The target is a MerR-family transcriptional regulator from Actinomycetes.

Target sequence: MPSATLNSDIDVRVKGEGGRVRIGEVARLSGLSVRQVRYYTDTGLLAADRLPNGYRDYAAGSAGRARRIHALFAVGLRLSDVRRLTPCIARDSTAMCPSARRALERQVEDLQRRIDRLKEAQEVILDRLEAR

Starting binder sequence: MTDRKLSDFSPEEQALLRELAAAFEVARKLPGSQVVLWNVYESWYENNGVSDAVDDYAHDMMVRAVEEADAEAEAADEQ

Here is the predicted structure of the unmutated complex.
């Protein structure tokens, strides 16, 4: 037999490893880049085990967790905010925990303050144009 | 985190990493610094075609810069 064993044989053996995945699979399943998944890992938001060969091993469900982390950063939350939400992010539920609600409410208030400042600047310009 | 030191890199690689460090010093002072730091790092990476070892080092620099900026912002909020 000049060729290697079939993938089906390898798949049976890997199946017994409890569904662990590599960073590339986490990125593919989450729709994020490897560098984004690595960032979440290095900042402690996404758990990974360091294997003896130097690769990182992620639990099943890590892609869902990575997507939730990404969504929080996308709305402007800081690293410390997202860290406080780590227990909520670990849940496999769509229910919003109290910590996540509070963080999002703070972000809404911050966004409103920024809108008010931009509106004030707009009013100053309009007043100058009307006076002249 | 990389276990390499800056002195492990070539003079050209060190210069690229020093330019990135200088950019991070400016970026960490801006509103929304975590997003700004990430965008600075990603633009630098895309524009310079660096090796994996250099990128590993730069990524660690970015993570540290984000953590420092976040700690400063958190301390300011609690006052």
């Amino acid at each position: 037999m000049p060729s290697a064993t079939l993938n089906s044989d390898i798949d049976v053996r890997v199946k017994g490893e409890g569904g662990r995945v590599r960073i590339g699979e986490v990125a593919r399943l989450s729709g994020l880049s490897v560098r984004q998944v690595r960032y979440y890992t290095d900042t402690g938001l996404l758990a990974a085990d360091r294997l003896p060969n130097g690769y990182r091993d992620y639990a099943a469900g890590s892609a869902g967790r990575a997507r939730r982390i990404h969504a929080l950063f996308a709305v402007g939350l800081r690293l410390s905010d997202v860290r406080r939400l780590t227990p909520c992010i670990a849940r496999d539920s769509t229910a919003m925990c109290p910590s996540a609600r509070r963080a999002l409410e703070r972000q809404v208030e911050d966004l409103q303050r920024r809108i008010d400042r931009l509106k004030e600047a707009q009013e100053v310009i309009l007043d100058r144009l009307e006076a002249r | 985190m990389t276990d390499r030191k800056l002195s492990d890199f070539s003079p050209e690689e060190q210069a690229l990493l020093r330019e990135l460090a200088a950019a991070f010093e400016v970026a960490r002072k801006l509103p929304g610094s975590q997003v700004v730091l990430w965008n600075v790092y990603e633009s630098w990476y895309e524009n310079n075609g660096v090796s994996d070892a250099v990128d590993d080092y730069a990524h660690d620099m970015m993570v540290r810069a984000v953590e420092e900026a976040d700690a400063e912002a958190e301390a300011a909020d609690e006052q």

All structures and binding effects described here are computed predictions, not laboratory measurements.

The first mutant carries H59Y, in the binder's third helix, where His59 rests against the target's Arg38, Tyr39 and Asp42 and hydrogen-bonds to Asp42. As a result of this substitution, predicted affinity holds. Tyr59 keeps the Asp42 bond and adds one to the Tyr39 backbone, apparently an even exchange in this setting. The starting design stays.

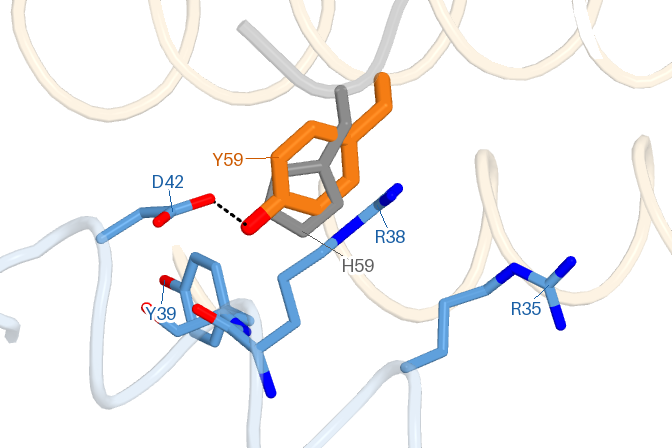
H59Y near the target's Arg35, Arg38, Tyr39 and Asp42, with the old side chain gray, the new one orange and target residues blue. Throughout, dashed lines are the polar contacts of just the one model drawn; some don't hold up in repeat predictions, and the text doesn't count them.

Q34N shortens Gln34, which lies against the target's Phe73 from the binder's second helix. The computed verdict on binding is neutral. Asn34 only grazes Phe73 and its surroundings, suggesting that the original contact contributes little, and the substitution is not kept.

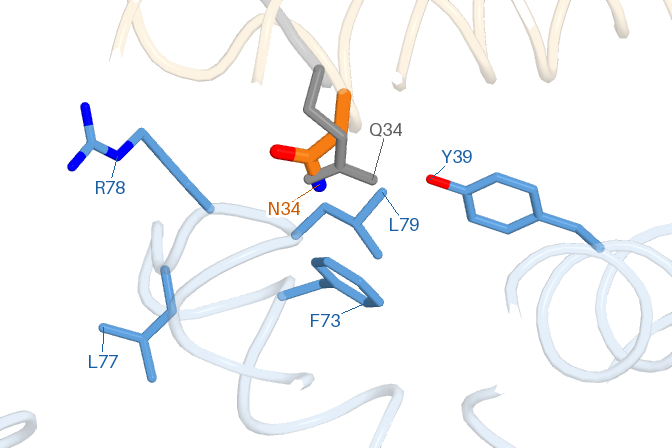
Q34N with the target's Tyr39, Phe73, Leu77, Arg78 and Leu79.

E78K reverses the charge of Glu78, near the end of the binder's third helix and without lasting contact with the target. Carrying it, the binder is predicted to bind much like the best design so far. Lys78 finds no partner either, which probably explains why the charge matters little. Glutamate stays.

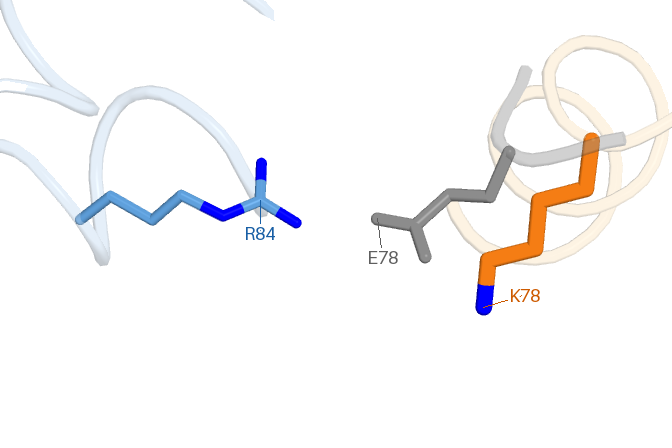
E78K with the target's Arg84.

M62F places an aromatic ring in the third helix, where the binder's Met62 leans on the target's Tyr39. Following this substitution, the target is expected to be bound better. Phe62 meets the same tyrosine, and the binder's Glu74 now also rests on the target's Ser80. A rigid ring may suit Tyr39 better than a flexible methionine does. This mutant becomes the best design so far.

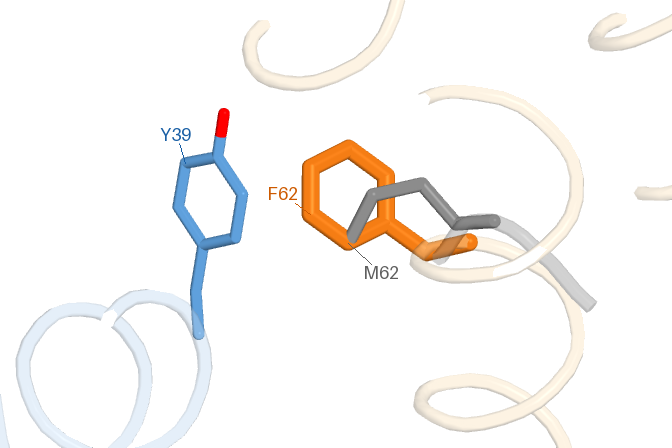
M62F beside the target's Tyr39.

F62V exchanges that ring, with its Tyr39 contact, for a small branched side chain. Modelled affinity toward the target is neither gained nor lost. Val62 no longer reaches the target, but the binder's Val63 meets Tyr39 and its Tyr45 hydrogen-bonds to the target's Arg35, perhaps compensating. Phe62 is retained.

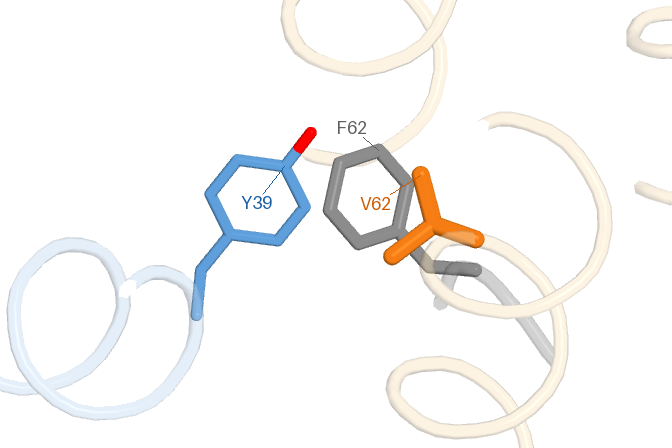
F62V beside the target's Tyr39.

E74L removes a third-helix carboxylate that hydrogen-bonds to the target's Ser80 and forms a salt bridge with Arg84. If it is engineered into the binder, the target is predicted to find an essentially unchanged partner. Leu74 merely brushes the target's Arg78, so those polar links seem dispensable here, possibly because water competes for them. The substitution is not adopted.

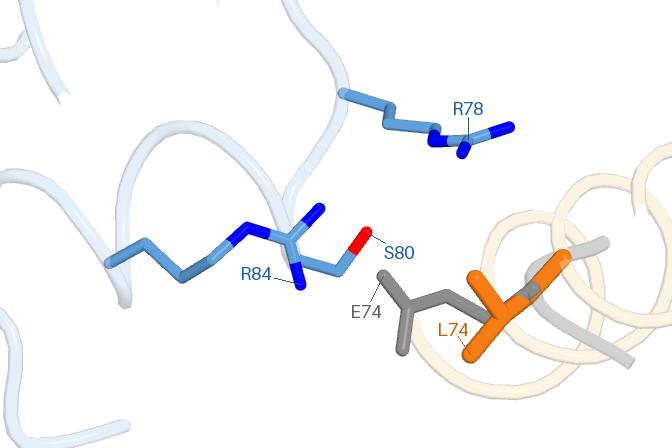
E74L with the target's Arg78, Ser80 and Arg84.

D70T alters Asp70, a third-helix residue that nestles against the target's Leu79 and Ser80 and hydrogen-bonds to both the backbone and side chain of Ser80. As a result, predicted affinity decreases sharply. The mutant cannot be placed reliably on the target, so its contacts are unknown. The carboxylate may be an anchor that threonine cannot replace, and Asp70 stays.

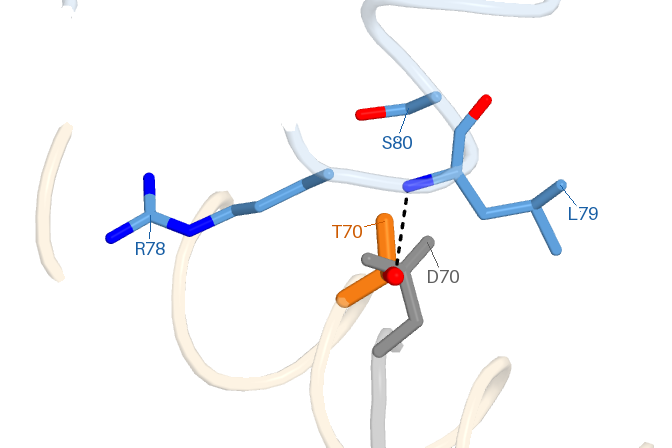
D70T with the target's Arg78, Leu79 and Ser80.

F62L puts leucine in place of the binder's ring against the target's Tyr39. Looking at this mutant, the computed verdict is neutral. Leu62 still touches Tyr39, now joined by the binder's Val66, although polar links to the target's Tyr39 and Arg35 are lost elsewhere. Aliphatic packing appears sufficient in this background, but Phe62 remains.

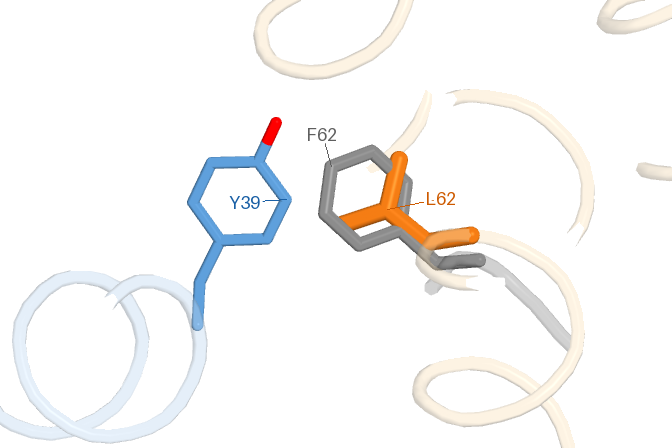
F62L beside the target's Tyr39.

H59Y is now made alongside Phe62, in a design where His59 contacts the target's Arg38, Tyr39 and Asp42 without a hydrogen bond. Carrying it, the binder is predicted to be far stronger than the best design so far. Tyr59 lies against Tyr39 and hydrogen-bonds to Asp42. The binder's Val35 and Val63 gain contact with the target's Phe73 and Tyr39 respectively, while some polar links disappear. Since the same substitution is neutral alongside Met62, the rings at 59 and 62 probably cooperate around Tyr39. Tyr59 is carried forward.

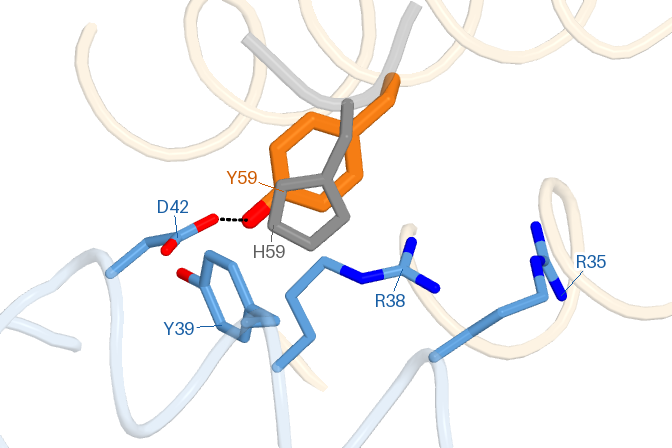
H59Y with the target's Arg35, Arg38, Tyr39 and Asp42.

D70N removes the charge but keeps the shape of the aspartate that contacts the target's Leu79 and hydrogen-bonds to Ser80. Following it, the target is expected to be bound far worse. Asn70 reproduces those contacts, though the binder's Glu74 and Asp77 lose salt bridges to the target's Arg78 and Arg106. The charge itself probably matters, strengthening the hydrogen bonds in an arginine-rich region. The mutant is discarded.

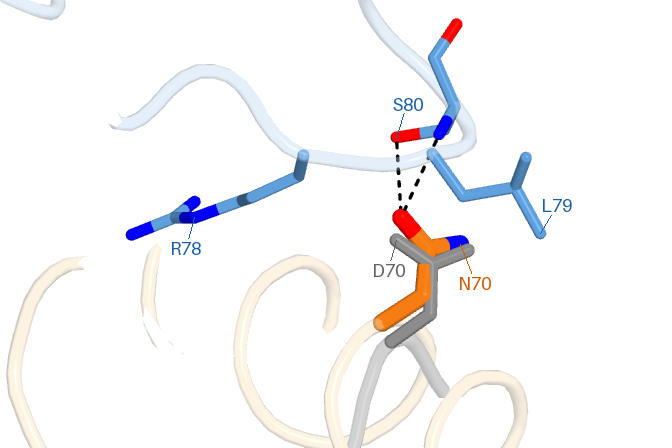
D70N with the target's Arg78, Leu79 and Ser80.

E74W replaces the binder's Glu74, which in this design bridges to the target's Arg78 and Arg84, hydrogen-bonds to Ser80 and sits near the like-charged Asp81. As a result, modelled affinity toward the target is lost to a clear degree. Trp74 only skims the arginines, and the binder's Val63 leaves the target's Tyr39. Because leucine is tolerated in an earlier background, the cost may reflect tryptophan's bulk or a greater role for the glutamate here. Glu74 stays.

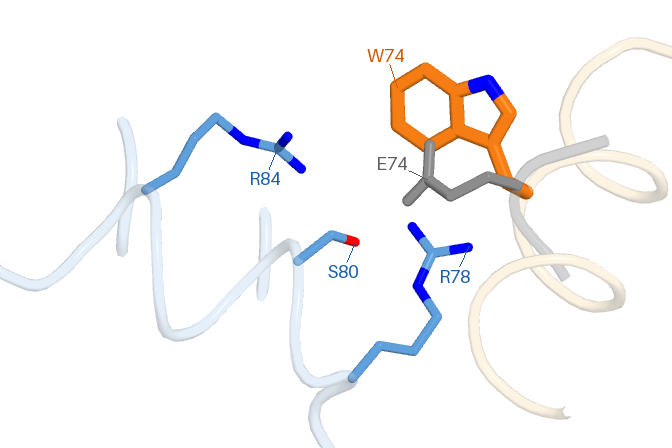
E74W with the target's Arg78, Ser80 and Arg84.

Q34E gives a negative charge to the binder residue lying against the target's Phe73. With it engineered in, the target is predicted to find the binder about as tight a partner as before. Glu34 keeps that contact and hydrogen-bonds to the target's Tyr39, while the binder's Val63 loses touch with that tyrosine. The position again seems permissive, and Gln34 is retained.

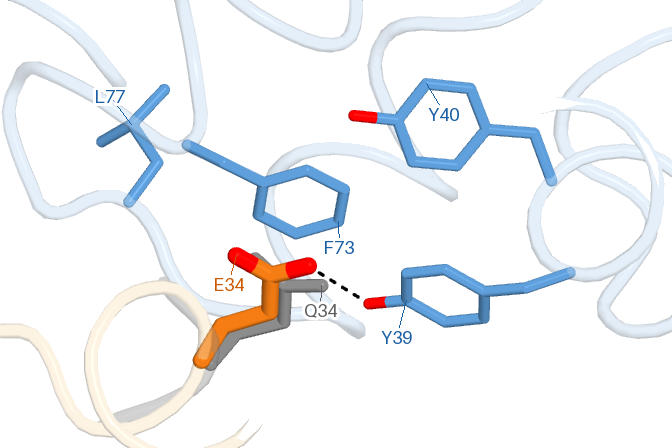
Q34E with the target's Tyr39, Tyr40, Phe73 and Leu77.

Y45F removes the hydroxyl from a second-helix tyrosine that rests against the target's Arg35. As a result, predicted affinity holds. Phe45 sits on the same arginine, which suggests that the hydroxyl adds little to the ring's contact. Tyr45 stays.

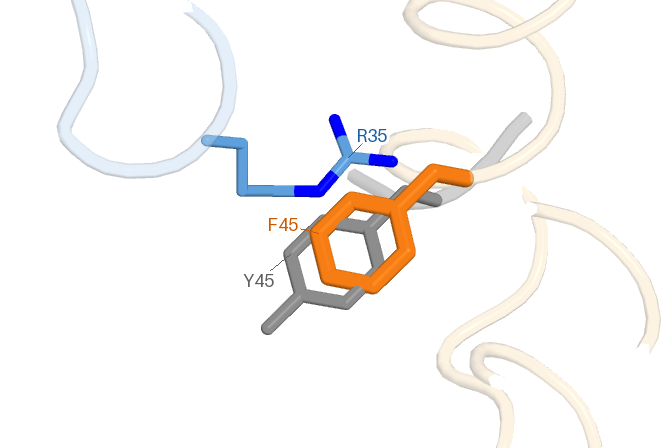
Y45F beside the target's Arg35.

A23R introduces a long, charged side chain in the binder's first helix, where Ala23 has no persistent contact with the target. The computed verdict on binding is favorable. Arg23 makes no steady contact either, so the interface does not explain the gain, and an effect on the binder's own fold is only a conjecture. This mutant becomes the best design so far.

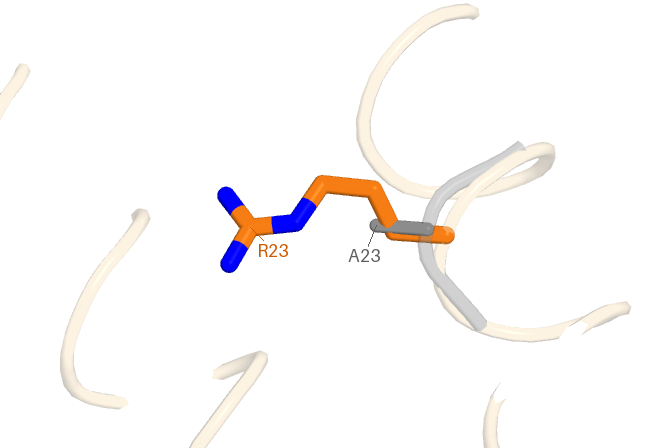
A23R, with no target residue close enough to be drawn.

D70S shortens and neutralizes the binder's Asp70, which here hydrogen-bonds to the backbone of the target's Leu79 and Ser80 and to the Ser80 hydroxyl. Carrying it, the binder is predicted to be much weaker than the best design so far. Ser70 hardly reaches either residue. Together with threonine and asparagine, this points to a need for both aspartate's reach and its charge, and Asp70 is kept.

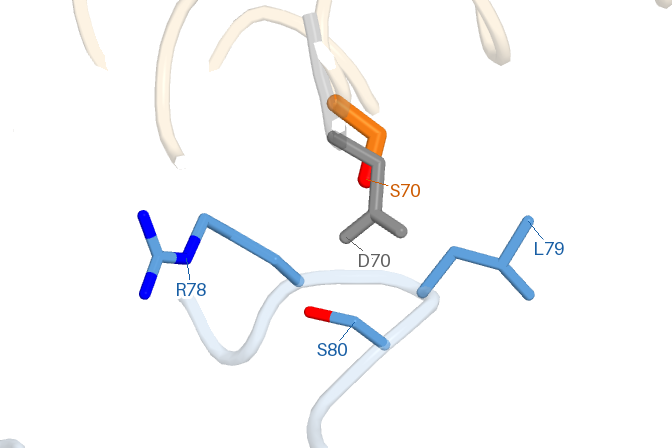
D70S with the target's Arg78, Leu79 and Ser80.

V66I adds a carbon to Val66, which sits against the target's Leu79 one helical turn from the binder's Asp70. Following this substitution, the target is expected to be bound far worse. Ile66 makes only glancing contact with Tyr39 and Leu79, and the binder's Gln34 and Val35 both leave the target's Phe73. The extra bulk probably shifts the binder out of a close fit, so Val66 stays.

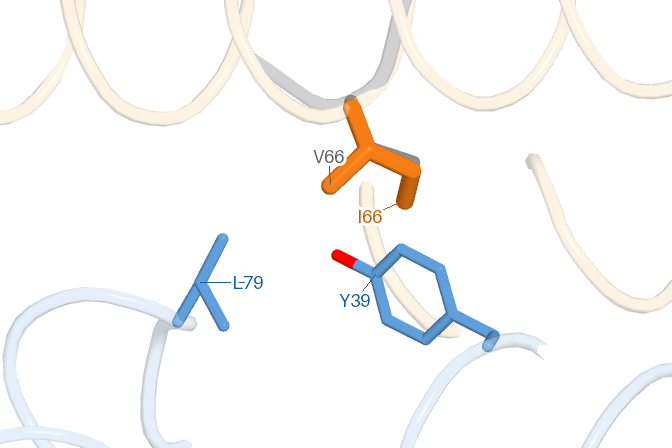
V66I with the target's Tyr39 and Leu79, the old binder laid onto the new pose.

F62L is made again, replacing the ring against the target's Tyr39 in a binder that now carries Tyr59 and Arg23. As a result, much of the modelled affinity toward the target is lost. Leu62 has no stable target contact, although the binder's Trp38 now meets Tyr39. Leucine and valine are both tolerated alongside His59, so the need for phenylalanine plausibly arises with Tyr59, though a role for Arg23 cannot be excluded. Phe62 is retained.

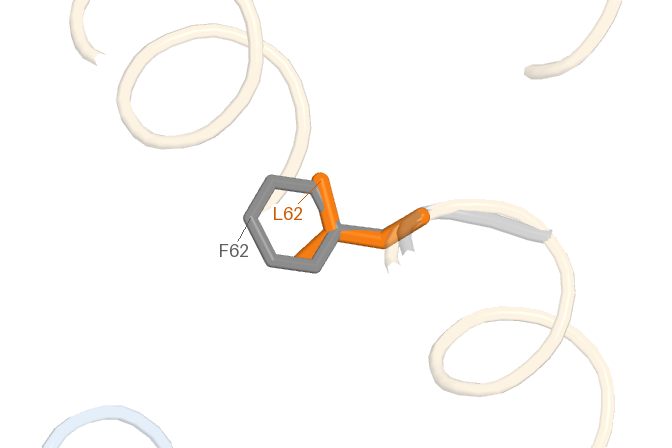
F62L, the old binder laid onto the new pose, with no target residue close enough to be drawn.

The best design overall combines A23R, H59Y and M62F. Its interface is modelled with confidence, and it is predicted to bind far better than the starting design.

Final binder sequence: MTDRKLSDFSPEEQALLRELAARFEVARKLPGSQVVLWNVYESWYENNGVSDAVDDYAYDMFVRAVEEADAEAEAADEQ

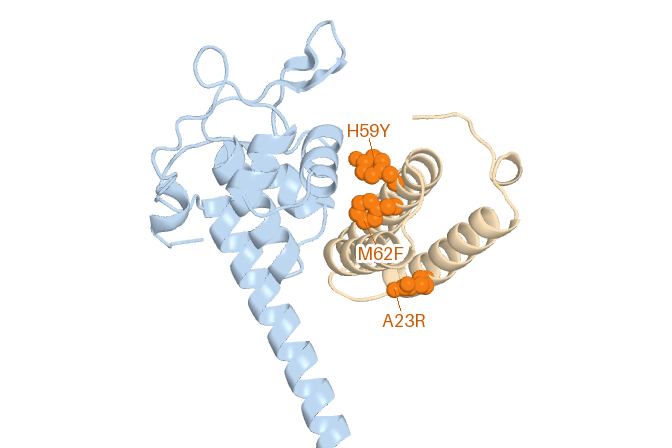
The final complex, with the target pale blue, the binder pale orange and side chains that differ from the start as orange spheres.

For this target, the predictions favor a binder whose third helix engages two neighboring sites. At the target's Tyr39, they favor the aromatic pair Tyr59 and Phe62, with Tyr59 also hydrogen-bonding to the target's Asp42. At the target's Leu79 and Ser80, they favor a compact valine at binder position 66 and a charged aspartate at 70. The second helix adds contacts with the target's Phe73 and Arg35, with some latitude: binder position 34 accepts glutamine, asparagine or glutamate, and 45 accepts tyrosine or phenylalanine. Arginine is preferred to alanine at 23, for reasons the contacts do not reveal. The substitutions predicted to weaken binding, and so to be avoided, are neutral replacements for Asp70, isoleucine at 66, tryptophan at 74, and leucine at 62 once Tyr59 and Arg23 are in place.